An antibody Fv against a Nif11 domain-containing protein

The surface this antibody covers on the Nif11 domain-containing protein from Planktothricoides is mostly helical, with a connecting loop and the C-terminal tail also taking part. Aliphatic and aromatic side chains lie there among acidic and basic ones. All structures and binding outcomes here are computed predictions, and none comes from an experiment.

Target: MVSTNNWGITNETKEMFKHRVNPIVEHFLSTDTLFENLNRDEMIEVMVDAFSKNFSAEQLENMSDETLTAKIRSVLGLEALSHLFDDWTPEQIAEYEAAVKDVRRTW

Starting Fv: VH: QVQLVQSGAEVKKPGASVKVSCKASGYTSLTYFMQWVRQAPGQGLEWMGEILWRTGKTEYTENFKDRVTMTRDTSTSTVYMELSSLRSEDTAVYYCARLDLDPRLGQPEVVWGQGTLVTVSS VL: DIQMTQSPSSLSASVGDRVTITCGASENIESSLNWYQQKPGKAPKLLIYGASNLADGVPSRFSGSGSGTDFTLTISSLQPEDFATYYCQNTWSDVLTFGQGTKVEIK

The predicted pose of the binder on its target:
């Protein structure tokens, strides 16, 4: 009965991850104008989907808050900038380019 | 999944130019660099430069900045590397390498093309 | 451009030996360093990213350590299939220079 599709355990693990992610996403959306047009609930689902597909439950449980926060910031940045593609200003292009290089540097 | 297919081997004379293509097929993320790395016979890897797929922004090493141009064609998913003013020292296998940095991945993913031998001889 | 210097240039070792390869950076690159393995006639393969993270599918006998300017790749028990050349690569700067390589030969 309990779904294990994403993490191979239970929906309880998914909900525990959401609880951990929720305040991180809220913090960034409230403090950084780059993210002002992102929807919180959509971004939380983006995080759940992305992390469950790319990390095991053990990897997520063992991921430090510092590492998780950095990865969430990177995903939010790419989501925000991907929606501006048609009307990118030179400043927005530079912010995207810097963000991608920062992801490379911090892996 | 992602495969990179490069154009075929080239034989060139000193002073000429060569343009090597690298075509991506399969799933692609929103964020990746296409990098070019060459390897002369019996020698190590030499990073030449890269192009950021989404914006076309390039970075080149000092050694190549005056002779290399990297471009992309979004309609064919192809990246090009053109090296001018060829010398015998440019004889090497030229690789394209796709560095996928989508932070939703569990790690950086690197996929290499098969390599293109460029021979420069008089 | 950041210079990456590997040591030794080559080594010979027996199956089962512990092998250590070092890589020095000309300036502080924090932990932004990859290790690659290349076998004759083949494209390089990513072993380690971020100085110490083992890439998927890479045997656990490989490990990486270090930060700043001094980095080490260790093979805890050398296997016949580990005959290859190993390269470090800086991922800190805009120009991702490789070390000159270390050739590992099996006796």
């Amino acid at each position: 009965m309990v779904s294990t599709n994403n993490w191979g355990i239970t929906n309880e693990t998914k909900e525990m991850f959401k609880h951990r992610v929720n305040p991180i996403v809220e913090h960034f959306l409230s403090t950084d104008t780059l993210f002002e047009n992102l929807n919180r609930d959509e971004m939380i689902e983006v995080m759940v989907d992305a992390f469950s597909k790319n990390f095991s439950a053990e990897q997520l449980e063992n991921m430090s808050d510092e590492t998780l926060t950095a990865k969430i910031r990177s995903v939010l940045g790419l989501e925000a900038l991907s929606h501006l593609f048609d009307d990118w200003t030179p400043e927005q292009i530079a912010e995207y380019e810097a963000a991608v290089k920062d992801v490379r540097r911090t892996w | 999944q992602v495969q990179l297919v490069q154009s075929g081997a080239e034989v060139k004379k000193p002073g000429a130019s060569v343009k090597v293509s690298c075509k991506a097929s399969g799933y692609t993320s929103l964020t990746y660099f296409m990098q070019w790395v060459r390897q002369a016979p019996g020698q190590g890897l030499e990073w030449m430069g890269e192009i950021l797929w989404r914006t076309g922004k390039t970075e080149y090493t000092e050694n190549f900045k005056d002779r290399v141009t990297m471009t992309r064609d979004t309609s064919t998913s192809t990246v090009y590397m053109e090296l001018s003013s060829l010398r015998s020292e440019d004889t090497a296998v030229y690789y394209c390498a796709r560095l996928d940095l989508d932070p939703r991945l569990g790690q950086p993913e690197v996929v290499w093309g098969q390599g293109t031998l460029v021979t420069v001889s008089s | 451009d950041i210079q990456m210097t590997q040591s030794p240039s080559s080594l010979s070792a027996s199956v089962g030996d512990r092998v250590t390869i070092t890589c020095g950076a000309s300036e502080n690159i924090e932990s932004s360093l990859n290790w690659y393995q290349q076998k004759p006639g083949k494209a390089p393969k990513l072993l380690i990213y971020g100085a110490s993270n083992l890439a998927d599918g890479v045997p656990s006998r490989f490990s990486g350590s270090g930060s700043g300017t001094d980095f080490t790749l260790t093979i805890s028990s050398l296997q016949p299939e580990d005959f290859a050349t190993y390269y470090c690569q800086n991922t800190w700067s805009d120009v991702l220079t490789f070390g000159q390589g270390t050739k590992v030969e099996i006796k």

Numbering runs sequentially along each chain. H: and L: mark the binder's heavy and light chains, and residues without a prefix are the target's. Each step is built on and compared with the reference, the best design so far.

Step 1, H:L101M + H:L105G + L:L96R, ranks worse. In the starting design, H:Leu101 in CDR-H3 and L:Leu96 in CDR-L3 both rest against target Arg104, while H:Leu105 grazes Asn54. A new arginine beside Arg104 could repel it, but the variant cannot be placed reliably, so that is conjecture.

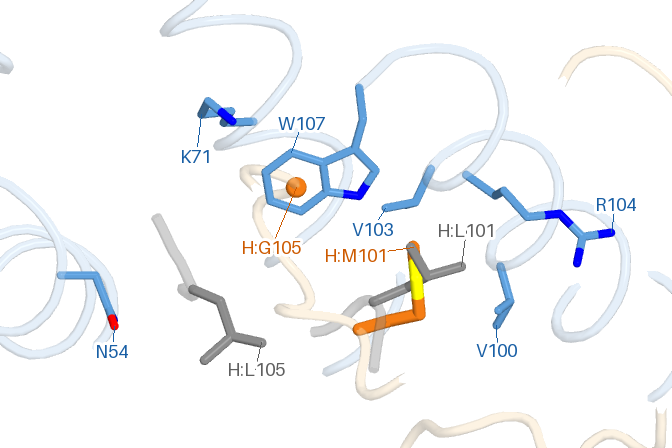
H:L101M + H:L105G laid onto the earlier pose near Asn54, Val100 and Arg104, with old side chains gray, new ones orange and target residues blue. Throughout, dashed lines are the polar contacts of just the one model drawn; only those that persist from model to model count as bonds in the text.

Step 2, H:R54A + L:T91N, ranks about level, and the reference stays. In CDR-H2, alanine keeps the arginine's contact with Tyr96 but not Phe85, which H:Thr55 picks up as the pose shifts. L:Asn91 hydrogen-bonds to the backbone of target Arg104, a residue the threonine only brushed. Gains and losses may cancel.

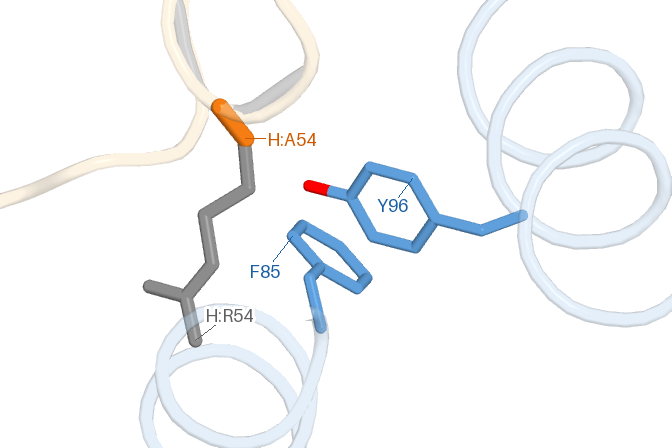
H:R54A beside Phe85 and Tyr96, with the old binder laid onto the new pose.

With H:T31R + H:P108V, step 3 ranks worse. H:Thr31 in CDR-H1 lay against Leu78 and Val100, and H:Pro108 in CDR-H3 against Trp107. Both nonpolar contacts may be disturbed, but there is no trustworthy pose to show it.

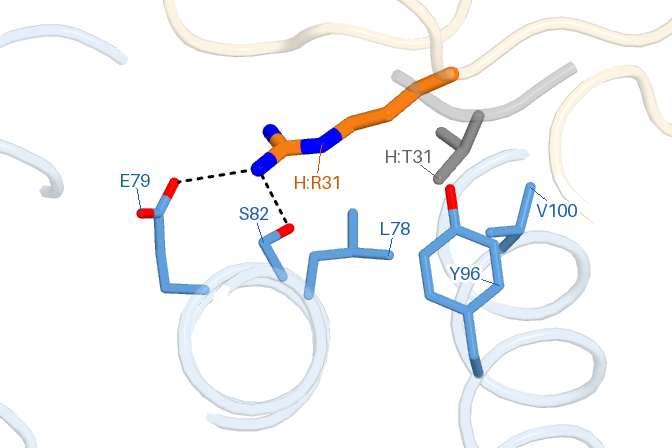
H:T31R near Leu78, Glu79, Ser82, Tyr96 and Val100.

Step 4, H:L99E + H:L105R, ranks better and becomes the reference. At the base of CDR-H3, a leucine that merely leaned on target Arg104 becomes a glutamate that forms a salt bridge with it, joining H:Glu50. H:Arg105 only skims Lys53. A second carboxylate for the guanidinium is the likelier benefit, though the two changes are not separated.

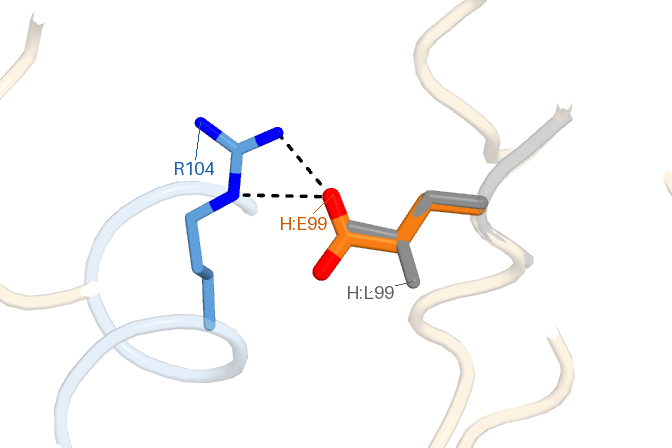
H:L99E beside target Arg104, with the old binder laid onto the new pose.

Step 5 combines H:E50T + H:R105K + L:S32G and ranks worse. Threonine gives up the H:Glu50 salt bridge to target Arg104, and glycine in CDR-L1 loses the serine's hydrogen bond to the backbone of target Arg105. H:Lys105 makes only glancing contacts, and the pose moves. Either lost polar interaction could be responsible.

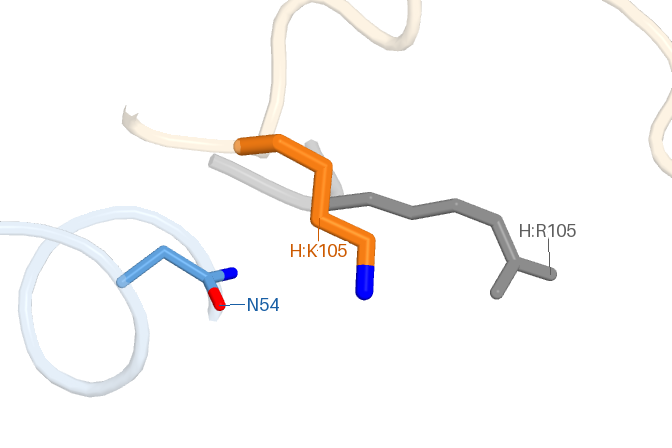
H:R105K near Asn54, with the old binder laid onto the new pose.

In step 6, H:T31I + H:F33Y + L:S32A ranks better, and all three are carried forward. H:Ile31 trades the threonine's hydrogen bond to Tyr96 for packing against Leu78, a natural partner for an aliphatic side chain. H:Tyr33 keeps the ring on Val100 and Arg104 but leaves Lys101, while L:Ala32 replaces a hydrogen bond with packing against target Arg105. Elsewhere, H:Leu52 reaches Val100 and H:Arg104 gains a salt bridge to Asp49. No single change can take the credit.

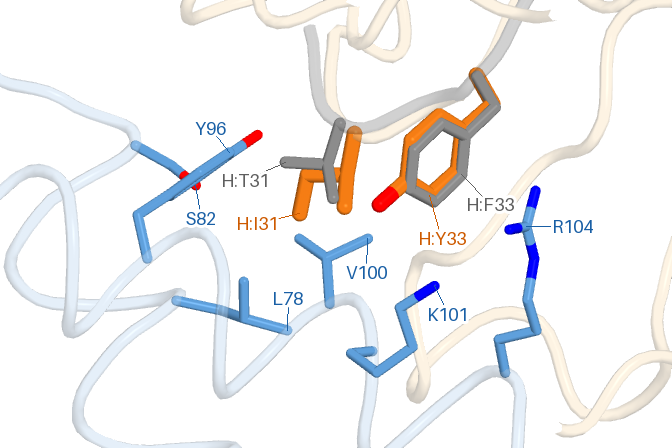
H:F33Y + H:T31I among Leu78, Tyr96, Val100, Lys101 and Arg104.

H:Y33W alone, in step 7, ranks worse. The indole still covers Val100 and Arg104 and adds Lys101, but H:Leu101 comes off Val100 and H:Pro103 off Leu78. The larger ring seems to win its contact at the expense of CDR-H3 packing.

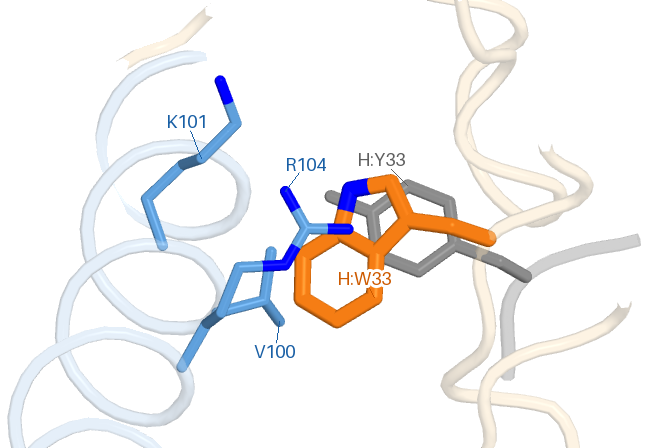
H:Y33W with Val100, Lys101 and Arg104.

Step 8, H:R54P + L:A32L, also ranks worse. In the reference, H:Arg54 hydrogen-bonds to the Leu84 backbone and lies along Trp88 and Tyr96. Proline keeps only Tyr96, and nearby H:Leu52 loses Tyr96 and Val100. L:Leu32 meets target Arg105 as alanine did, so the contacts point toward CDR-H2 without clearing the light-chain change.

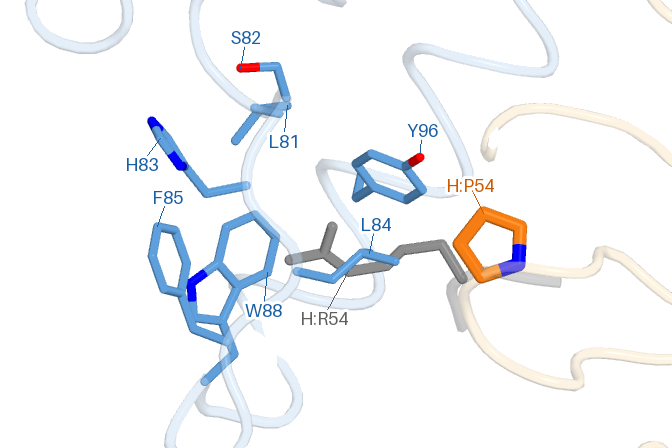
H:R54P near Leu84, Phe85, Trp88 and Tyr96.

Step 9 brings H:R54E + H:P103V + H:R105Q, and the ranking is worse. H:Glu54 touches Phe85 and Tyr96, but its carboxylate cannot donate the hydrogen bond to Leu84. H:Val103 preserves the backbone bond to Asn54 while losing Leu78, and H:Gln105 stays marginal at Lys53. H:Arg104 also loses its bridge to Asp49, leaving several possible causes.

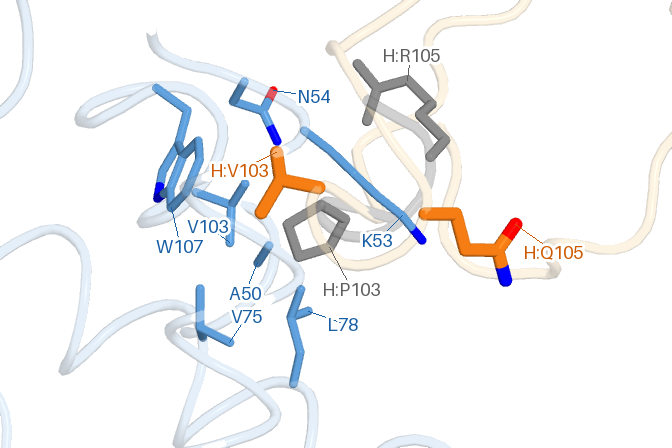
H:P103V + H:R105Q near Lys53, Asn54, Leu78, Val103 and Trp107.

Step 10, the single change H:Q107G, ranks better and gives the new reference. The glutamine in CDR-H3 had no lasting contact with the target, whereas the glycine backbone hydrogen-bonds to Asn54. H:Ile31 also gains Val100. Glycine allows backbone angles that other residues disfavor, which plausibly lets the loop settle against the target.

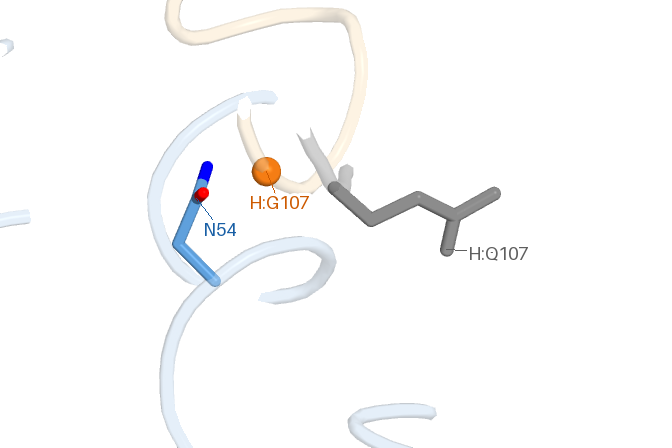
H:Q107G beside Asn54.

H:I31R + H:L101V + H:G106S ranks worse in step 11. H:Arg31 keeps Leu78 and bonds to Ser82 but lets go of Val100, and the shorter H:Val101 exchanges target Arg104 for Val103. H:Ser106 bonds to the Lys53 backbone, where glycine hardly made contact, and the Asn54 bond passes from H:Gly107 to H:Arg105. The new hydrogen bonds apparently do not repay what is lost.

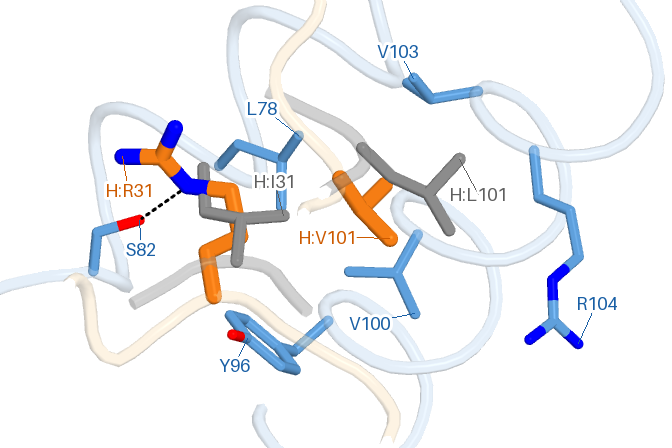
H:I31R + H:L101V near Leu78, Ser82, Val100, Val103 and Arg104.

Step 12, H:R104N, ranks far worse. This CDR-H3 arginine forms salt bridges with Asp49 and Glu79, rests on Val46 and bonds through its backbone to Lys53. Asparagine, short and neutral, holds none of these, and the pose shifts, with CDR-H1 and CDR-H2 losing contacts too. The arginine appears to be an anchor that positions the whole Fv.

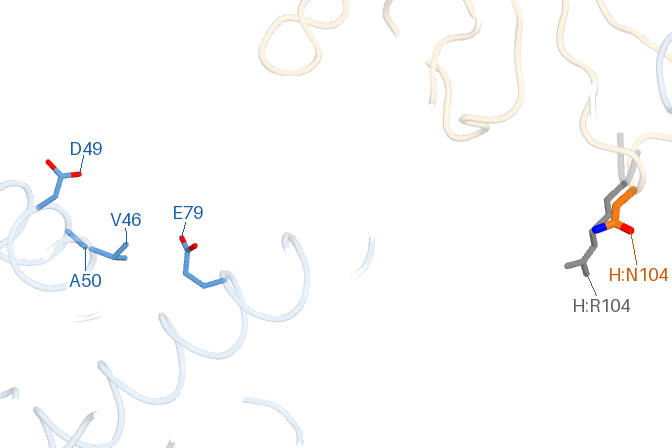
H:R104N with Val46, Asp49, Ala50 and Glu79.

For step 13, H:Y33F + H:L101T + H:G106V, the ranking is worse. Phenylalanine keeps the tyrosine's partners, but H:Thr101 leaves Val100 and Arg104 for Val103. H:Val106 now presses on Lys53, while the H:Gly107 bond to Asn54 and the H:Arg104 bridge to Asp49 both disappear. A disturbed CDR-H3 is a reasonable reading.

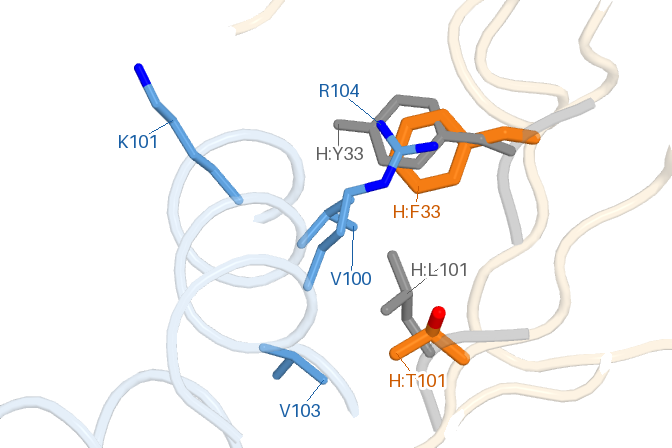
H:Y33F + H:L101T near Val100, Lys101, Val103 and Arg104.

Step 14 makes only H:Y33R and ranks worse. Arginine retains the tyrosine's packing partners and adds a hydrogen bond to the Val100 backbone, but it puts positive charge close to target Arg104. Repulsion probably contributes. As with tryptophan, H:Leu101 loses Val100, and here the H:Gly107 bond to Asn54 goes as well.

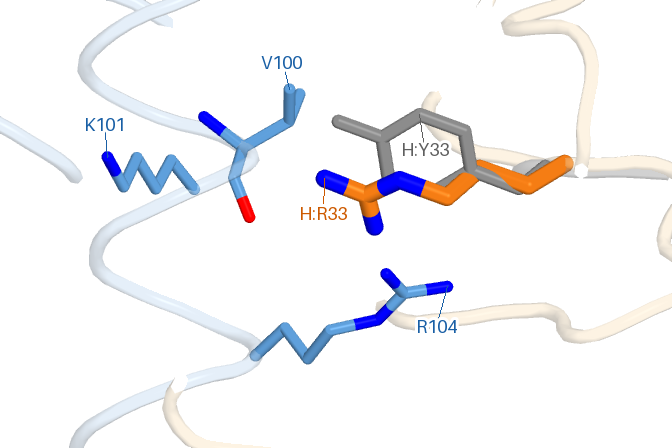
H:Y33R with Val100, Lys101 and Arg104.

Step 15, H:Y33F + H:E99L, restores two starting residues and ranks worse. The ring's contacts are unchanged, but leucine scarcely reaches target Arg104 where glutamate made a salt bridge, and CDR-H2 loses packing on Glu97 and Trp88. This agrees with step 4 on the value of H:Glu99, although the missing hydroxyl may also matter.

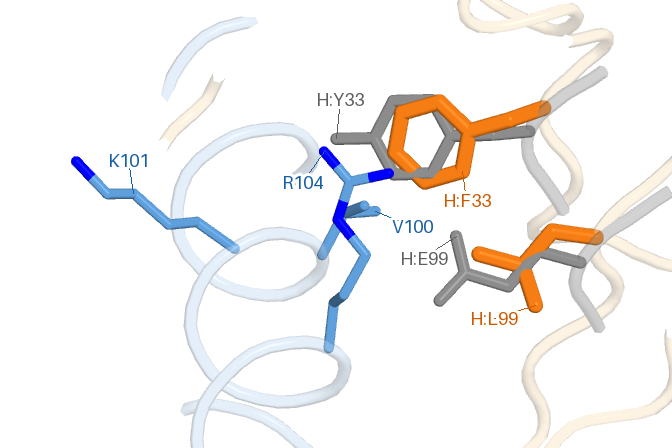
H:Y33F + H:E99L near Val100, Lys101 and Arg104.

In step 16, H:E99L + H:R104S ranks far worse. H:Leu99 touches target Arg104 without pairing its charge, and H:Ser104 contacts only Ala50, leaving Asp49 and Glu79 behind. The pose shifts again. Set beside steps 12 and 15, the size of the drop suggests that losing the arginine is the larger cost.

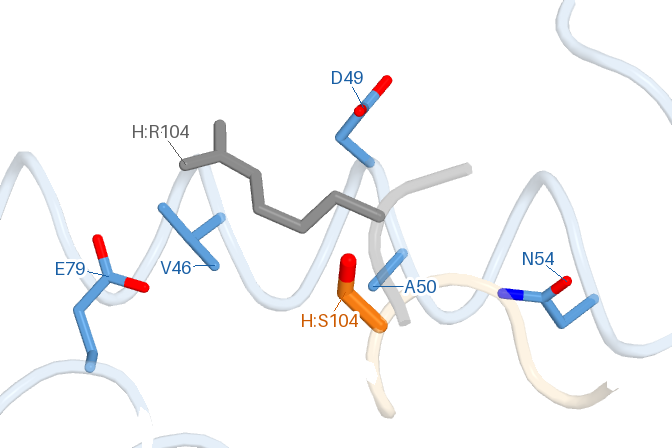
H:R104S near Val46, Asp49, Ala50, Asn54 and Glu79.

Step 17, H:R54N + H:L101K + H:R105Y, ranks far worse. H:Asn54 gives up Leu84 and Trp88 for Phe85 and a hydrogen bond to Tyr96. H:Lys101 leaves Val100 and bonds to the backbones of target Arg104 and Trp107, while H:Tyr105 remains peripheral. H:Arg104 loses Asp49 once more, but milder setbacks share that loss, so the contacts do not fully explain this one's size.

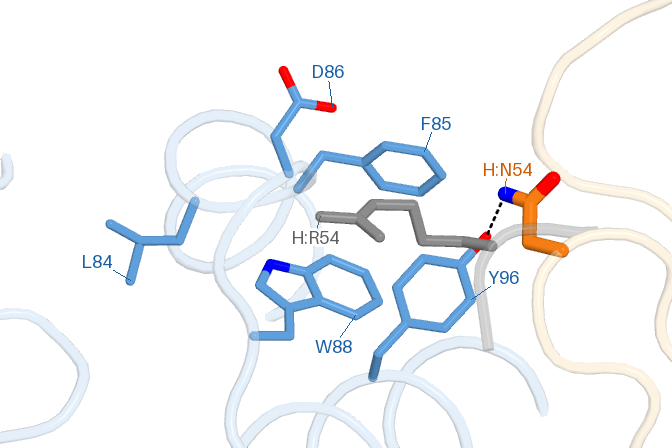
H:R54N near Leu84, Phe85, Asp86, Trp88 and Tyr96.

The best design overall is the one from step 10, carrying H:T31I + H:F33Y + H:L99E + H:L105R + H:Q107G + L:S32A. It ranks far better than the start, and its interface is predicted with moderate confidence.

Final Fv: VH: QVQLVQSGAEVKKPGASVKVSCKASGYTSLIYYMQWVRQAPGQGLEWMGEILWRTGKTEYTENFKDRVTMTRDTSTSTVYMELSSLRSEDTAVYYCAREDLDPRRGGPEVVWGQGTLVTVSS VL: DIQMTQSPSSLSASVGDRVTITCGASENIESALNWYQQKPGKAPKLLIYGASNLADGVPSRFSGSGSGTDFTLTISSLQPEDFATYYCQNTWSDVLTFGQGTKVEIK

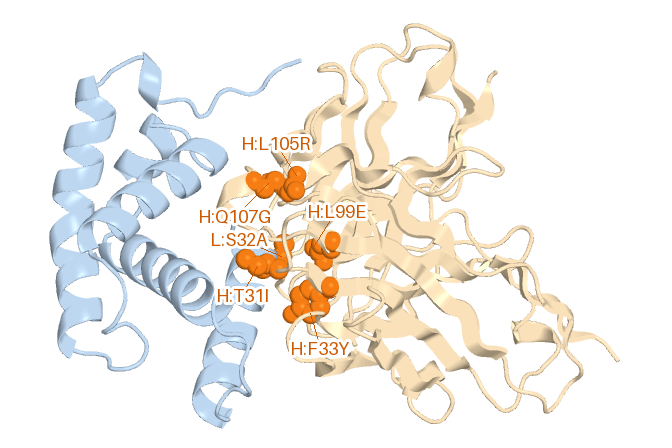
The whole final complex, with the target pale blue, the binder pale orange and side chains that differ from the start as orange spheres.

Against this target, the predictions favor charge pairing in both directions. The clearest need is H:Arg104, long and positive enough to bridge Asp49 and Glu79. In return, target Arg104 is best received by two acids, H:Glu50 and H:Glu99, with H:Tyr33, H:Leu101 and L:Leu96 packed around it. L:Asp94 pairs with Lys101, H:Lys57 with Glu97, and L:Trp92 holds target Arg105, though these were never varied.

Around those charges, the favored design has aliphatic H:Ile31 on Leu78 and Val100, a single aromatic ring at H:Tyr33, small L:Ala32 against Arg105, and H:Gly107 offering its backbone to Asn54. H:Arg54 reaches Leu84 and Trp88, but its case is less firm, since alanine was tolerated early alongside another change. H:Arg105 contributes little direct contact.

The predictions disfavor short neutral replacements for H:Arg104, tryptophan or arginine in place of H:Tyr33, and changes that cost the Asp49 salt bridge. Every replacement of H:Leu101 also ranks worse, though always in company. An extra hydrogen bond or contact is not expected to improve binding if it unsettles these interactions.